User: An arginine in a loop of the target, an enoyl-CoA hydratase from Actinomycetes, meets both aromatic and acidic side chains of a 65-residue minibinder.

The target's sequence: MGARTPSDTGEVVVERDGGTVWLTLDRPAARNALSEPMRRALRRALRGADADPEVTAVVLTGRDPAFSGGLDLKESLGGKPAAREYPDPGQVLRALRVPVICAVNGACYTGALEMALSCSFLLASEHATFADTHARLGLLAGWGMSALLPRAVGTRMARQMMLTGEPIGAAEALRTGLVNEVLPHDELIPRAREVAARIGRAHRGAVRATLDLLDSGDGVSLAHALAAETDAKLRWRSDPAEIARRFQPGGAGG

The starting binder: MSDDDENDLTEEEYDRLHFLFFDILFEPDPEDAKEEMREILAEHPPDNSSSSGVVRFLERLLRSS

Here is the predicted structure of the unmutated complex.
Amino acid sequence: MGARTPSDTGEVVVERDGGTVWLTLDRPAARNALSEPMRRALRRALRGADADPEVTAVVLTGRDPAFSGGLDLKESLGGKPAAREYPDPGQVLRALRVPVICAVNGACYTGALEMALSCSFLLASEHATFADTHARLGLLAGWGMSALLPRAVGTRMARQMMLTGEPIGAAEALRTGLVNEVLPHDELIPRAREVAARIGRAHRGAVRATLDLLDSGDGVSLAHALAAETDAKLRWRSDPAEIARRFQPGGAGG
Amino acid sequence: MSDDDENDLTEEEYDRLHFLFFDILFEPDPEDAKEEMREILAEHPPDNSSSSGVVRFLERLLRSS
């Protein structure tokens, strides 16, 4: 992990390691509950990473032992309508043009699960648990849960999770496809670093264009998704010198 | 700043309540966490303070469990 750069708010630690920006939710006394200052710091850090041409990936994780419990009691239970925040953390994550790896180190609940679902993909500790407690608590999800969870775990598992509030563990998350990999706890961060480094060695423009196609195709018909891919491919301009360097033994793309 | 802010939960109390809240939801035997939560809430009877919505919600949670 490269040199640490403290966040102005102190609730999100922002660190840079080569082309990777590491974001750690850092409010462990409250199980990393998503307070307004934390959401503000997250929004700023994500947008900064997206605007930086040298950033190739973001890793989002939590200060142990939780990833995040999601709900901030002070802010979420004051009786205000749920739809007041714009953009919400899920909207910010889904709008990024840089890949975000969510390294789920522990409990990932409610708004935190919505944030994780809004990342590019998830790696999980064997300690990770996933739940949506909105209905159990008399709340309604507003950061994408009802749209995103069924796409990640299938509609039947999503209904069970959302309607009961019961958690699933890492093994079930892997079986449903919610997470790509489950790892021993102390191996989660090293693996996330390796995956981010692999993304960083690829052609940055191609990674970003590919991510854009994946994201934009997810909400449309197959026919529209295929047409968008064709249009993007026709506009794609390759640099023959760069292609040659990446095909050479020991080339820059490595 | 209103007069009701003097009856508000402190940041330390909010942090502790967050910790206990998850224990109550997910631990198989949450009775120690519930008792500690009751002790904290007893110092903050519901009124028109900015904390009162949270206090009422948590009191309802404890009654329904």

How do they fit together?

Model: That arginine is the target's R31. The binder's second helix runs past it, with F19 and F22 against its side chain and D23 pairing with its charge. The same helix reaches the target's K74, R27, L73, Y109 and R136, while V54 and F57 in the fourth helix meet the target's L77. All structures and binding outcomes here are computational estimates, and none has been measured.

User: What happens with E11D/D23Y/L25V/F57Y?

Model: This candidate ranks worse than the start, which remains the current lead. Its placement is too uncertain to describe new contacts. Originally, E11 and D23 form salt bridges with the target's K74 and R31, L25 lies against its R136, and F57 covers its L77 and L137. The swaps shorten one acid, remove another, put a helix-averse valine in the second helix and add a hydroxyl beside leucines. Any of these could contribute.

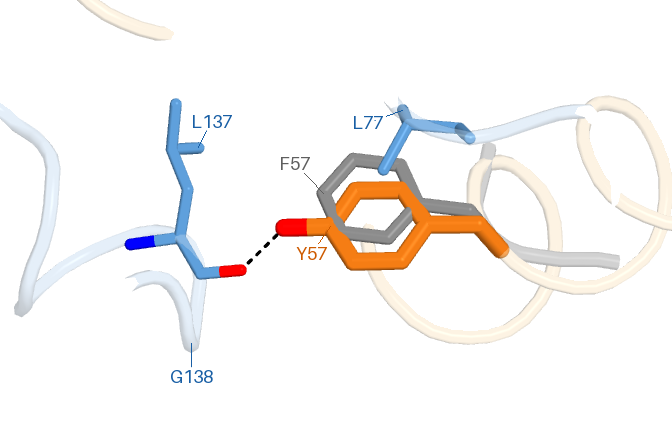
The F57Y swap near the target's L77, L137 and G138, with the old side chain gray, the new one orange and target residues blue. Here and below, any dashes link polar atoms that lie close in one sampled model; the description keeps to bonds found in a majority of the models.

User: And E11A alone?

Model: It ranks about level, so the lead keeps E11. Alanine gives up the salt bridge to the target's K74 and finds no lasting contact in its place. That ion pair seems to contribute little, as is common when water competes for both charges.

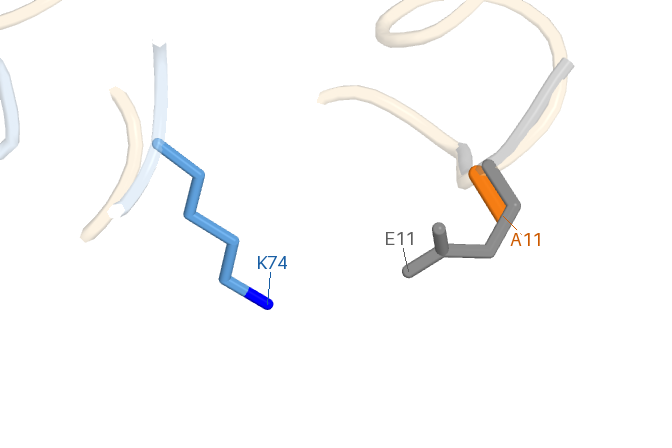
The E11A swap beside the target's K74.

User: How does F26W fare?

Model: There is no clear predicted change, and F26 stays. The phenylalanine, in the second helix, rests against the target's Y109, A131, T133 and P167, whereas tryptophan keeps only Y109. The binder also loses F19's backbone hydrogen bond to R31 and F22's contact with Y109. The contacts don't explain why the ranking holds.

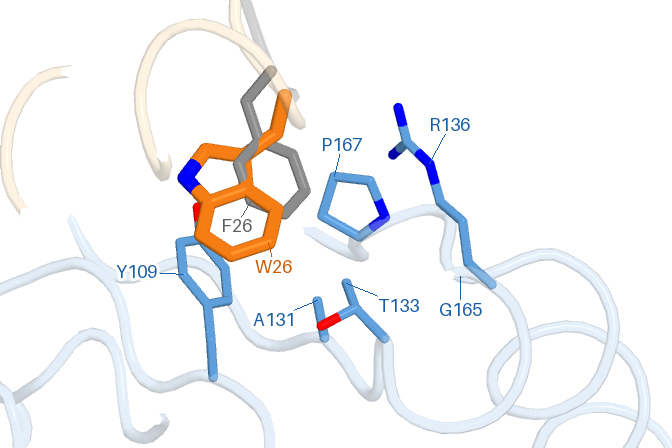
The F26W swap among the target's Y109, A131, T133 and P167.

User: What about F19V?

Model: That is a predicted gain, and it becomes the current lead. Valine still touches the target's R31, although the backbone hydrogen bond to it disappears, along with D23's salt bridge and H18's contact with the target's D72. Lost contacts hardly account for an improvement. Perhaps a small nonpolar side chain is simply easier to fit beside the arginine than a ring.

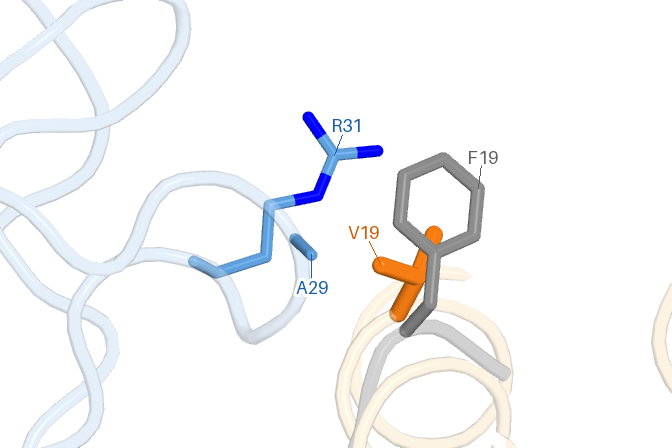
The F19V swap next to the target's A29 and R31.

User: What does S50E do?

Model: The ranking is essentially unchanged, and the swap is not kept. In this binder loop, serine grazes the target's K80, and glutamate only brushes its K74 and G78. Despite the nearby lysines, no salt bridge forms.

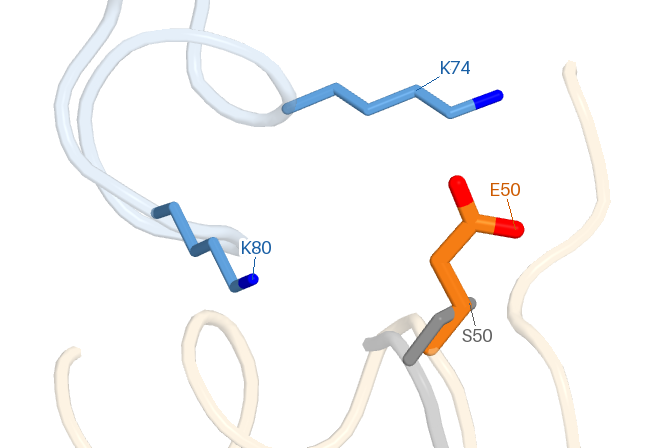
The S50E swap with the target's K74 and K80.

User: And D4S, in the first helix?

Model: It is computed to be neutral, leaving the lead as it is. Neither aspartate nor serine stays in touch with the target. Elsewhere, H18 regains its contact with the target's D72, with no evident benefit.

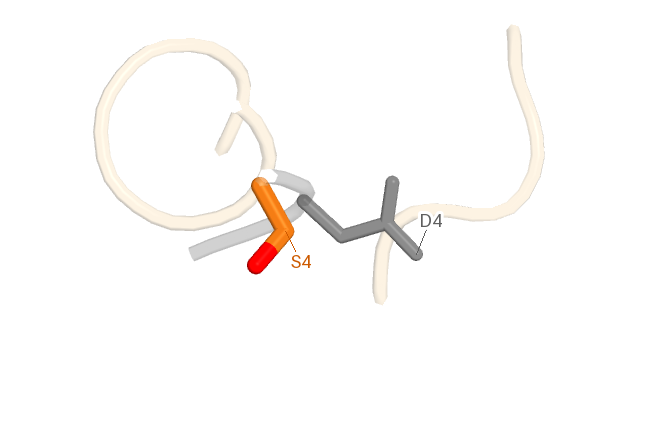
The D4S swap, with no target residue close enough to be drawn.

User: How does H18N compare?

Model: It ranks about the same, so the lead retains H18. Histidine, in the second helix, touches the target's A30, A33 and L73 and hydrogen-bonds to L73's backbone. Asparagine leaves the alanines but stays against L73, and its amide bonds to the backbone of both L71 and L73. Meanwhile, the binder's V19 reaches A30, L58 reaches L73, and D23 pairs with R31 again. These additions may just offset the lost ring contacts.

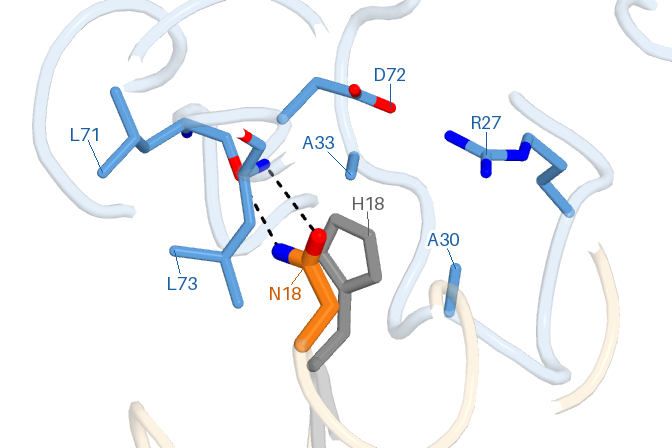
The H18N swap near the target's A30, A33, L71, D72 and L73.

User: What comes of D15E/L17A/F26I/F57Y?

Model: The candidate is inferior by the score and is dropped. D15 forms a salt bridge with the target's R27 and touches its A29 and A30, but the longer glutamate keeps only A29. Isoleucine at 26 retains just Y109 from the ring's patch. Position 17 skims the target's L73 either way, and Y57 preserves the leucine contacts while adding a hydrogen bond to the target's L137 backbone. F22 and D23 also regain contact with R31. The losses at 15 and 26 are plausible causes, though neither is isolated.

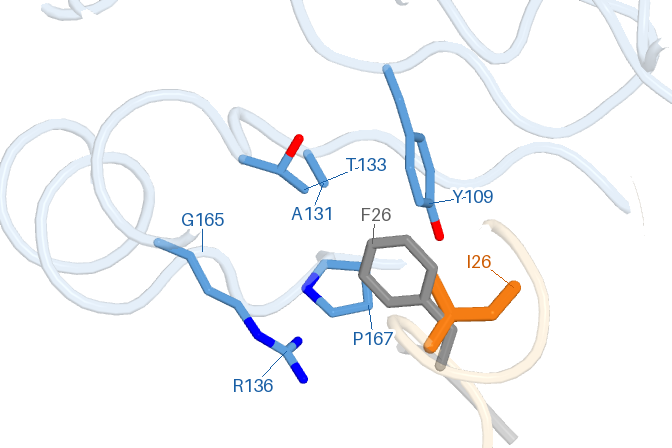
The F26I swap facing the target's Y109, A131, T133 and P167.

User: What about D15I by itself?

Model: It gives a predicted loss, so D15 stays. Isoleucine still touches the target's A29 and A30, and H18 picks up D72, but the salt bridge with R27 is gone. This suggests that the ion pair matters. Since glutamate also misses it, aspartate's length may count as well as its charge.

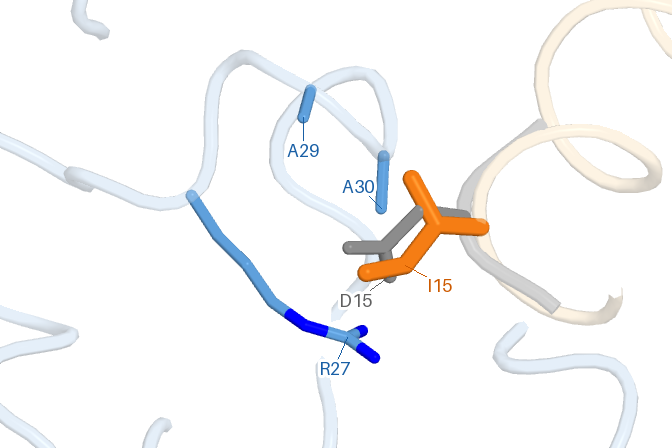
The D15I swap beside the target's R27, A29 and A30.

User: How does V19L/F21D/F22N/F26Y rank?

Model: Far lower, and the lead is unchanged. F21 lies against the target's L71, L73 and L137, whereas aspartate scarcely reaches L73. Asparagine at 22 leaves the target's G69, keeps Y109 and hydrogen-bonds to R31. L19 adds the target's A29 and A30 and a backbone bond to R31, while Y26 keeps its patch and bonds to T133. Further polar contacts appear at the binder's D23 and S50. Putting a charge in place of the ring among those leucines probably outweighs all this, but the swaps cannot be judged separately.

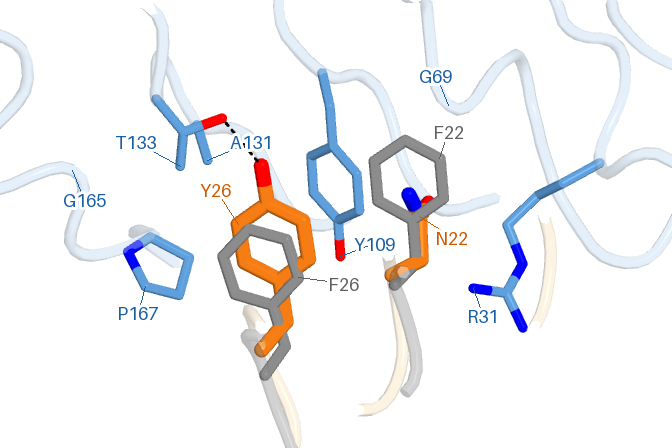
The F26Y and F22N swaps with the target's R31, G69, Y109, T133 and P167.

User: And F22L?

Model: This swap is computed to be favorable and joins F19V in the current lead. Leucine keeps the ring's contacts with the target's G69 and Y109 and also reaches R31, which F22 no longer touches in the F19V design. A flexible nonpolar side chain may fit better between the tyrosine and the arginine's hydrocarbon stem.

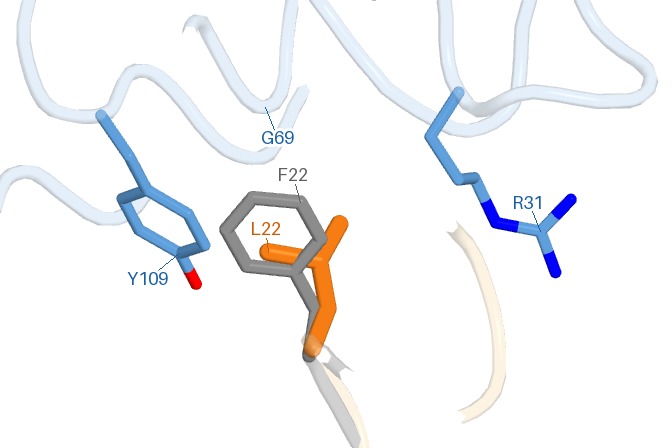
The F22L swap among the target's R31, G69 and Y109.

User: What is the result for E11F/I24E/F26Y/F57L?

Model: A large predicted loss, so none is carried forward. E24 makes a salt bridge with the target's R136, which isoleucine only grazes, and L57 keeps both leucine contacts. However, F11 loses the target's K74, and Y26 trades Y109, A131 and T133 for T129, retaining P167. The second helix seems to shift: Y14 and H18 find new neighbors, H18 loses A30 and its bond to L73's backbone, and D15 leaves A29 and comes near the target's like-charged D72. Tyrosine at 26 holds its patch in the earlier candidate, so it cannot simply be blamed for the shift.

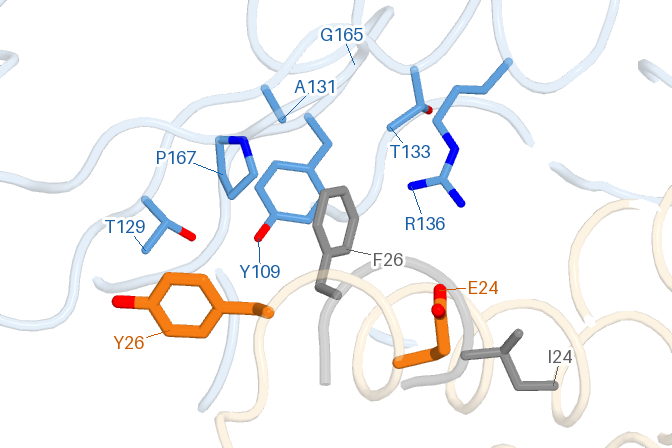
The F26Y and I24E swaps near the target's Y109, T129, R136 and P167.

User: What about H18N/E35R/F57A/L61F?

Model: It ranks better, and all four swaps enter the current lead. N18 gives up the target's A33 and D72, keeps A30 and L73, and hydrogen-bonds to the backbone of L71 as well as L73. V19 gains A30. In the fourth helix, A57 keeps the target's L77 but loses L137, V54 leaves L73, and L58 settles against L73 and L77. Positions 35, in the third helix, and 61 have no lasting target contact before or after. Removing the ring at 57 may let the helix reseat, but no swap can take sole credit, and H18N alone is neutral on an earlier lead.

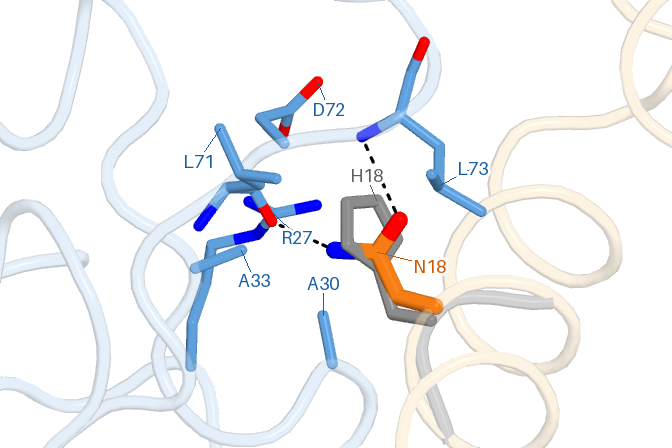
The H18N swap with the target's A30, A33, L71, D72 and L73.

User: What does S52A change?

Model: The candidate is on a par with the lead, which keeps S52. Alanine generally suits helices, but neither residue at this fourth-helix position engages the target.

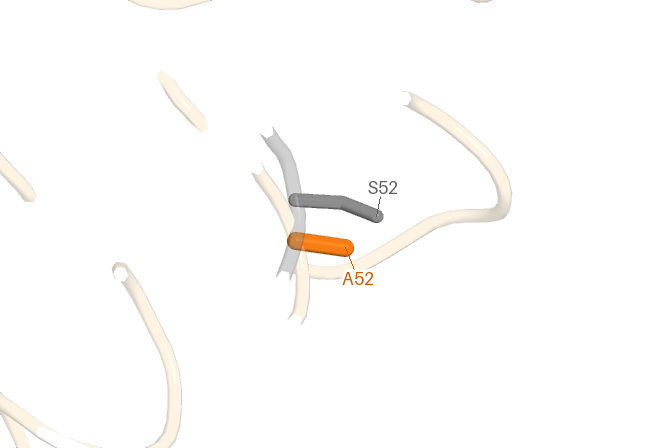
The S52A swap, with no target residue near enough to appear.

User: And its neighbor, G53P?

Model: It ranks neither higher nor lower to any clear degree, so G53 stays. Glycine brushes the target's L77, while proline rests against its G78. Proline is often tolerated near the start of a helix, and this small contact apparently adds little.

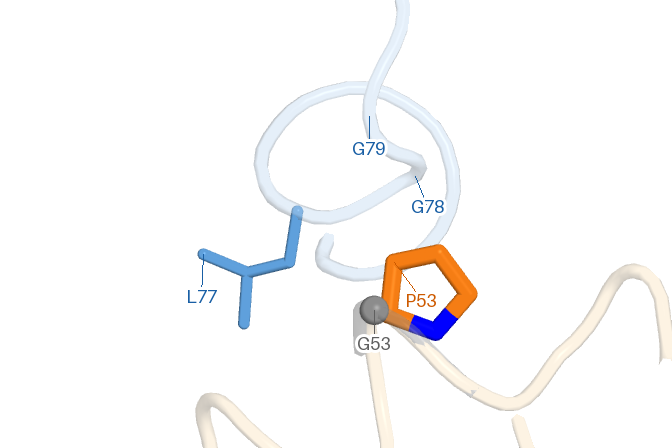
The G53P swap beside the target's L77, G78 and G79.

User: Which design ranks best overall?

Model: The one carrying H18N/F19V/F22L/E35R/F57A/L61F. It ranks far better than the start, and its interface is predicted with confidence.

Its sequence: MSDDDENDLTEEEYDRLNVLFLDILFEPDPEDAKREMREILAEHPPDNSSSSGVVRALERFLRSS

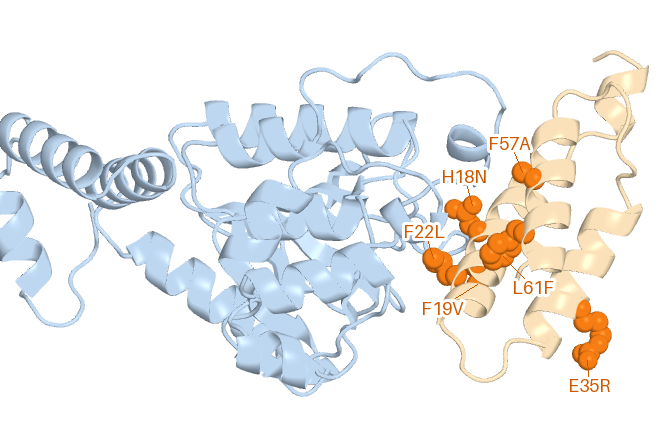
The whole final complex, with the target pale blue, the binder pale orange and the side chains that differ from the start as orange spheres.

User: So what does this target want from a binder?

Model: The predictions favor a helix with a largely nonpolar face and well-placed polar anchors. Single swaps support aspartate at 15 for the target's R27, and aliphatic side chains over rings beside its R31: valine at 19 and leucine at 22. Position 18 takes asparagine or histidine, either of which bonds to the target's backbone at L73.

The modelled contacts also favor F21 against the target's L73 and L137, L25 against R136, and an aromatic ring at 26 by Y109. Nonpolar residues at 54, 57 and 58 cover the target's L77, and 57 can be small. The swaps E11A, D4S, S50E, S52A and G53P make little predicted difference.

The predictions argue against losing the R27 ion pair and, less directly, against a charge at 21 or a polar residue at 22. Extra hydrogen bonds and salt bridges do not appear to make up for disturbing the nonpolar face.